# Nanobody variants against a goby S100-Z-like protein

The target is protein S100-Z-like from Gobiidae: MPKLAQGMATIKQVFDEYAKGDNQLSKAELSELLRKEFGMEPGQNAAADKMFNALDQDKSNSIDFKEFVTFVASLTLILNE

Starting nanobody, numbered sequentially along the chain: DVQLVESGGGLVQAGGSLRVSCAASGRTDDIFAMGWFRQAPGKEREFVAAIRFFVRKLYYADSVKGRFTISRDSAKNTVYLQMNSLKPEDTAVYYCAANTSPFSINLRRESKYDYWGQGTQVTVSS

Backbone model:
Amino acid sequence: MPKLAQGMATIKQVFDEYAKGDNQLSKAELSELLRKEFGMEPGQNAAADKMFNALDQDKSNSIDFKEFVTFVASLTLILNE
Amino acid sequence: DVQLVESGGGLVQAGGSLRVSCAASGRTDDIFAMGWFRQAPGKEREFVAAIRFFVRKLYYADSVKGRFTISRDSAKNTVYLQMNSLKPEDTAVYYCAANTSPFSINLRRESKYDYWGQGTQVTVSS
């Protein structure tokens, strides 16, 4: 599989794992994803809420895959500083 | 909504050490990073060090690498700057700053920080 296609497939698989099959991440699901996949400390609930609200551009109280990809791109930039 | 108070500044001999602290209060859950800046008389304020809260990354100005260490006590919402091997050129007012934007990059820039302390004077005598 080409590198870009494999990378996107991995991102989609992680999204689907936490979205529990409804193609949307709730605040709780995003918080768990951040904890397990990025090692965020317990007790950062307000920070996780702030990140969720920044990603929830359409105010749906959930984030879709497009918003999640924007999130991953942003974290990639931070991690590679 | 975020208040930052620096402490620990003072007079120290060249070659000595000093630790300054920054205590955050208010809406501290909104903080994603904290940084230290300094301003010497007649000079522009410059970046010293920063620490991210979620991803444990540390940043230092080249002029302080190997001599200064930034650290965090998350239980006390306090960030420290340990300054060793101090030089007269380190004399400045040291400011603590907080970043409250979850996706900020390039934390060396002042514009990334939304809240600032009043500063603490560090004077290094020869």

All structures and binding outcomes described here are computational predictions, and none has been measured experimentally.

## 1. R52→N and S101→G

Combining R52→N in CDR2 with S101→G in CDR3 lowers predicted affinity, and the starting design remains the parent sequence. Binder R52 originally lies against target I78 and forms a salt bridge with E81, whereas binder S101 has no stable contact. The variant cannot be placed reliably on the target. Losing the positive charge is a plausible cause, although glycine may also loosen CDR3.

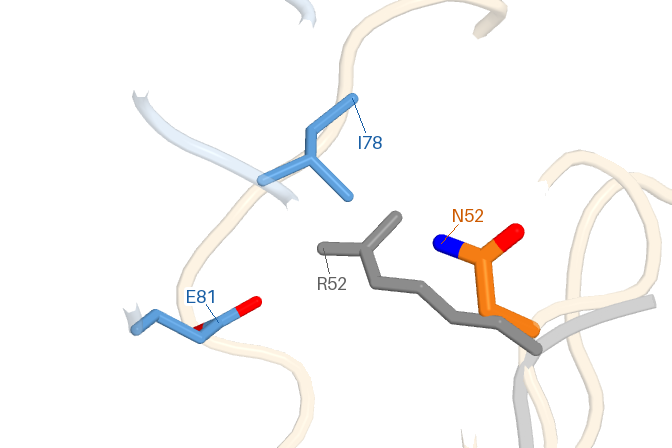
R52→N near target I78 and E81, with the old side chain in gray, the new one in orange and target residues in blue. Dashes in these pictures mark polar contacts in a single prediction; the discussion ignores those that don't recur across predictions.

## 2. T100→D

The CDR3 mutation T100→D leaves predicted affinity essentially unchanged and is not kept. Aspartate preserves the backbone hydrogen bond to target K50 and adds a salt bridge to it, while binder F54 loses contact with target A47. The new charge pair may gain little because charged groups must shed water to meet.

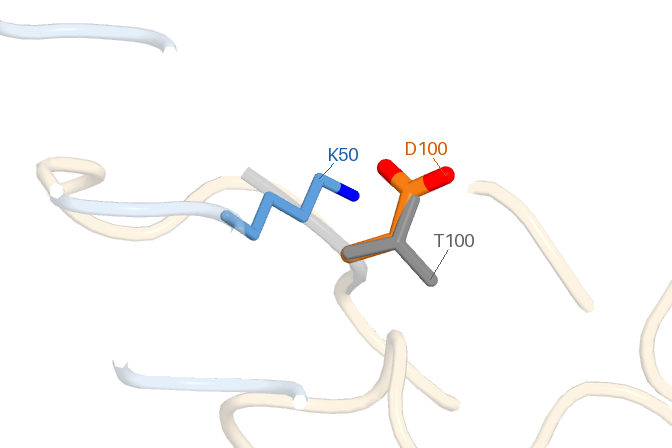
T100→D beside target K50.

## 3. F32→K and P102→W

A variant carrying F32→K in CDR1 and P102→W in CDR3 ranks worse and is discarded. In the parent sequence, F32 rests on target A47, K50 and M51, and P102 grazes K50, M51, A54 and I78. No dependable pose emerges for the variant. Lysine could be repelled by target K50, or tryptophan could crowd the helix, but the two effects cannot be separated.

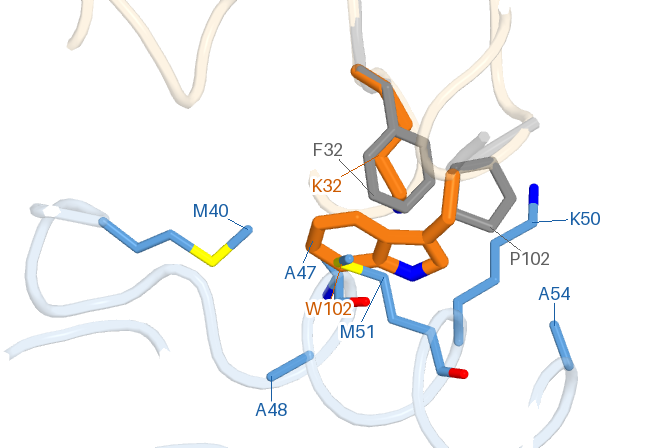
F32→K and P102→W superposed on the parent pose, with target A47, K50, M51 and A54 among the residues drawn.

## 4. D30→T and F54→R

With D30→T in CDR1 and F54→R in CDR2, predicted affinity is far lower, so neither is retained. Binder D30 only brushes target K50, while F54 sits against target M40, Q44 and A47. The variant's binding mode is uncertain. Placing a charged arginine on this largely nonpolar surface seems the likelier problem, though neither mutation is tested alone.

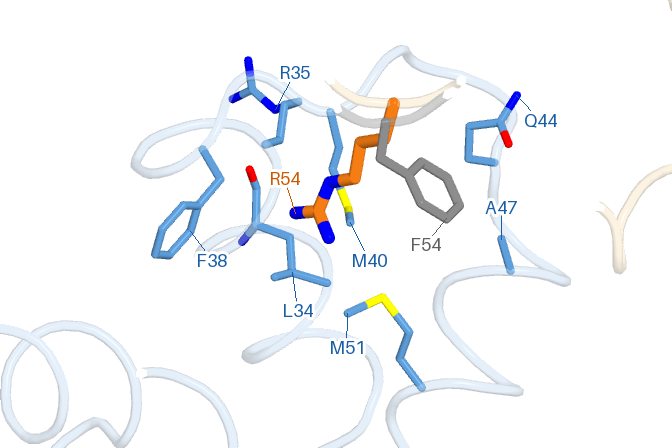
F54→R superposed on the parent pose, among target residues including L34, M40, Q44, A47 and M51.

## 5. I105→L

I105→L in CDR3 raises predicted affinity, and this variant becomes the parent sequence. Isoleucine contacts only target L77, whereas leucine also reaches I78 and E81. Elsewhere, binder F54 trades its contact with target A47 for L34 and L75. Leucine branches farther from the backbone, which may let it fit the end of the target's last helix more closely.

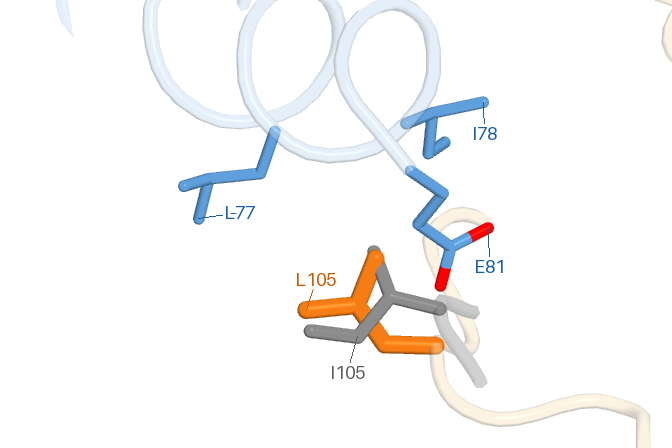
I105→L beside target L77, I78 and E81.

## 6. D30→L

Replacing CDR1 D30 with leucine (D30→L) gives about the same rank, and the parent sequence stands. Both side chains make only glancing contact with target K50, and binder K57 stops packing against target E81. At this peripheral position, a hydrophobic group apparently finds little to bury.

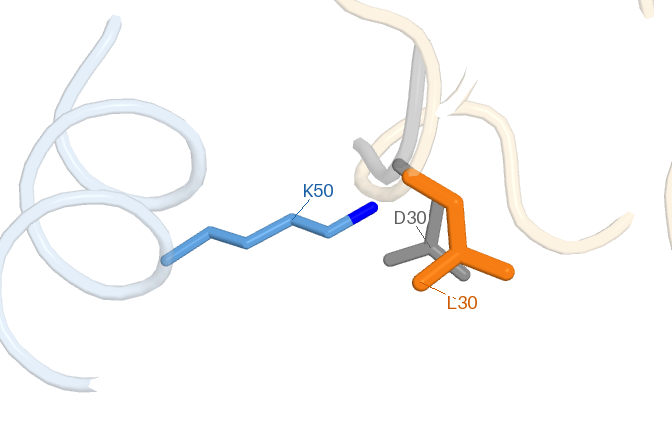
D30→L near target K50.

## 7. F54→L

F54→L in CDR2 has no appreciable effect on predicted affinity and is not adopted. Phenylalanine touches target L34, M40, M51 and L75, of which leucine retains only the methionines. This hydrophobic site therefore does not seem to require an aromatic ring.

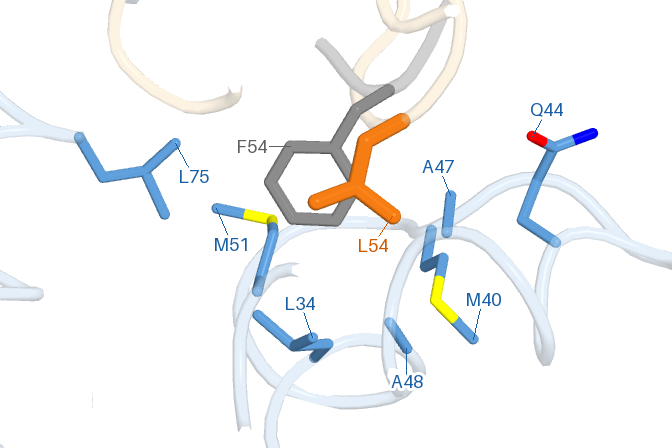
F54→L among target residues including L34, M40, M51 and L75.

## 8. R52→N and F53→W

The CDR2 pair R52→N and F53→W ranks worse than the parent sequence and is dropped. Asparagine loses the salt bridge to target E81 and scarcely reaches I78, and binder K57 no longer packs against E81. Tryptophan, like the phenylalanine it replaces, only skims target Q44. Both variants containing R52→N fare worse, which suggests that the arginine matters, although each carries a second mutation.

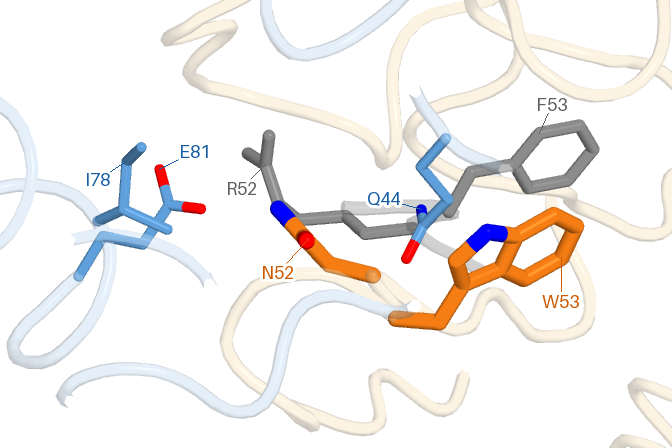
R52→N and F53→W with target Q44, I78 and E81.

## 9. D30→Y

Predicted affinity holds level with D30→Y in CDR1, so aspartate stays. Where aspartate grazes target K50, tyrosine lies against both A46 and K50, and binder D29 gains a backbone-to-backbone hydrogen bond with target A47. The contacts do not explain why this brings no benefit.

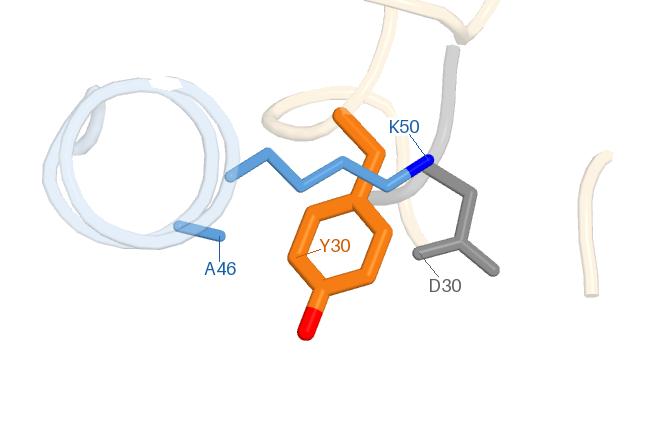
D30→Y beside target A46 and K50.

## 10. F103→Q

F103→Q in CDR3 yields lower predicted affinity and is rejected. The phenylalanine ring nestles among target M51, L55, F71 and S74, but glutamine keeps only S74. Binder P102 gains contact with target M51, while binder F54 loses target L75. A polar amide is probably a poor substitute for a ring in this hydrophobic pocket between helices.

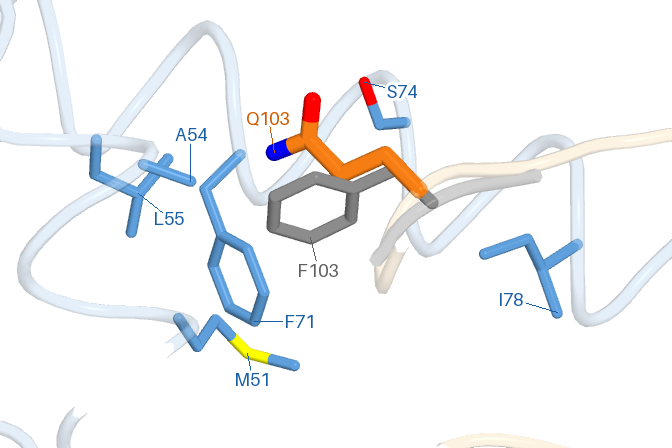
F103→Q among target residues including M51, L55, F71 and S74.

## 11. R27→Y and K57→Y

Together, R27→Y in CDR1 and K57→Y in CDR2 rank worse, leaving the parent sequence in place. Binder position 27 has no persistent contact with either side chain. K57 packs against target L79 and E81 and hydrogen-bonds to the backbone of both, whereas tyrosine keeps these interactions only with L79. Binder R56 gains a salt bridge to target E41, yet the loss at E81 plausibly outweighs it.

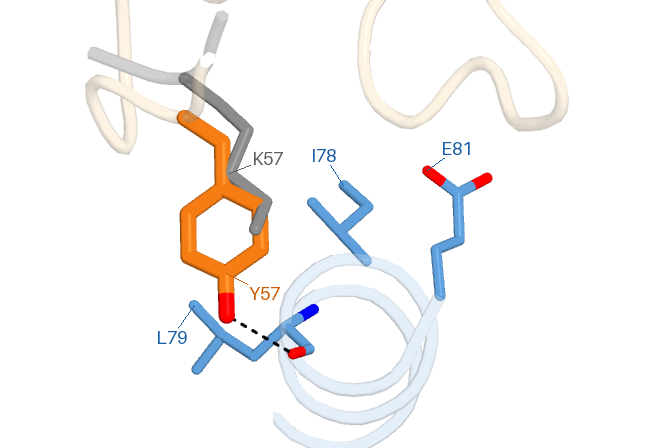
K57→Y beside target I78, L79 and E81.

## 12. R27→K

The conservative CDR1 mutation R27→K ranks about the same and is not carried forward. Neither residue engages the target consistently. Binder K57 again loses its packing against target E81, suggesting that this contact matters less than its hydrogen bonds.

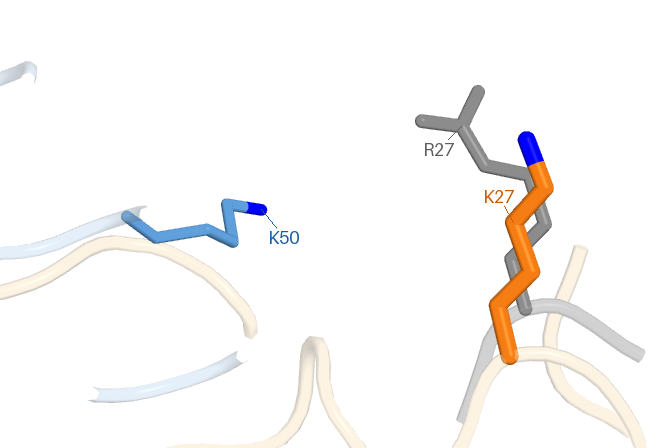
R27→K with target K50.

## 13. L105→Y

L105→Y in CDR3 reduces predicted affinity, so leucine is retained. Tyrosine stays on target L77 but gives up I78 and E81. Binder F54 also loses target L75, and binder K57 loses packing against target E81. Since isoleucine likewise touches only L77, shape appears more important here than size.

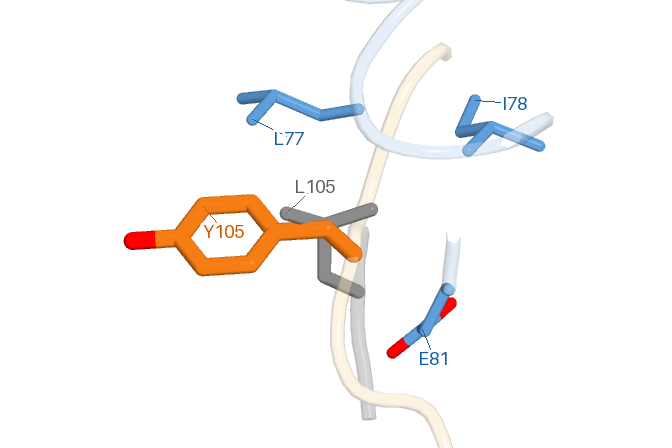
L105→Y beside target L77, I78 and E81.

## 14. F32→M and F54→V

Predicted affinity is far higher with F32→M in CDR1 and F54→V in CDR2, and both enter the parent sequence. Methionine preserves the contacts with target A47, K50 and M51. Valine keeps target L34, M40 and M51, exchanges L75 for A47 and A48, and adds a backbone hydrogen bond to Q44. Binder V55 now reaches target L75, and binder P102 settles against target M51 and A54, while binder K57 loses packing against target E81. Replacing the two rigid rings may let the loops sit closer to the target, but neither mutation can be credited individually.

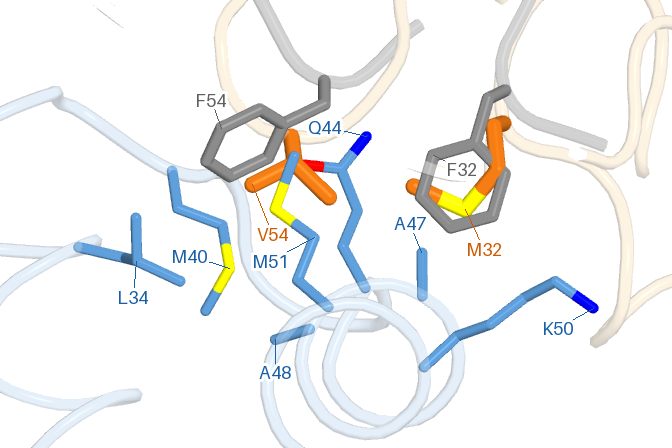
F32→M and F54→V among target L34, M40, Q44, A47, A48, K50 and M51.

## 15. D30→N and V54→T

The variant with D30→N in CDR1 and V54→T in CDR2 ranks worse and is set aside. In the current parent sequence, D30 forms a salt bridge with target K50, which neutral asparagine merely grazes. Threonine retains target M40, A47 and M51 but loses L34, A48 and the hydrogen bond to Q44. Binder R56 gains a backbone hydrogen bond with target F38. Either the missing charge or a hydroxyl in a nonpolar site could account for the decline.

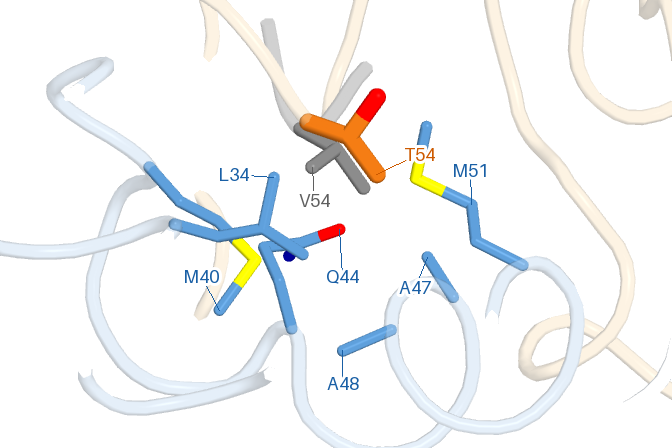
V54→T among target L34, M40, Q44, A47, A48 and M51.

## 16. N106→A

N106→A in CDR3 makes little difference to predicted affinity, and the parent sequence is kept. The hydrogen bond to target E81 comes from the binder's backbone and survives the mutation, so the asparagine side chain appears dispensable.

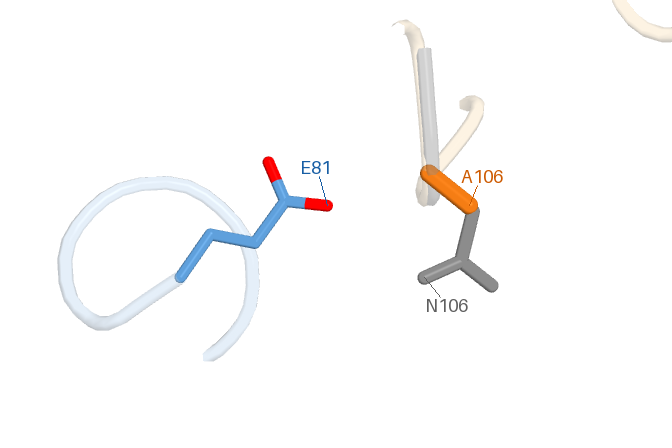
N106→A beside target E81.

## Final design and target preferences

The best design is variant 14, which carries F32→M, F54→V and I105→L. Its predicted affinity is far higher than that of the starting nanobody, and its interface is modelled with moderate confidence.

Final sequence: DVQLVESGGGLVQAGGSLRVSCAASGRTDDIMAMGWFRQAPGKEREFVAAIRFVVRKLYYADSVKGRFTISRDSAKNTVYLQMNSLKPEDTAVYYCAANTSPFSLNLRRESKYDYWGQGTQVTVSS

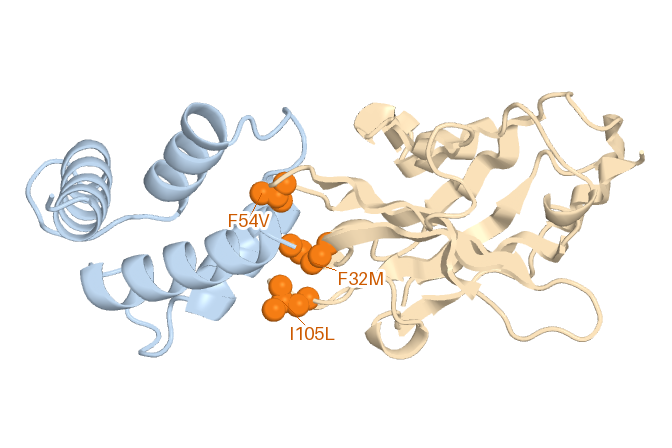
The final complex, with the target in pale blue, the binder in pale orange and side chains that differ from the start as orange spheres.

The predictions favor well-fitted nonpolar side chains across the target's hydrophobic surface. Binder F103 fills the pocket around target M51, L55 and F71, and leucine at binder position 105 suits target L77 and I78 better than isoleucine or tyrosine. Compact V54 near target L34 and M40, paired with flexible M32 on target A47 and M51, gives the best combination tested.

Around this core, the predictions favor keeping binder R52 and K57, which join binder Y59 in holding target E81, and possibly D30 opposite target K50. They disfavor glutamine at binder position 103, and variants with charged or polar residues at positions 32 or 54 also rank worse, though always alongside another mutation. Extra bulk at binder position 30 and an added salt bridge from position 100 bring no predicted gain.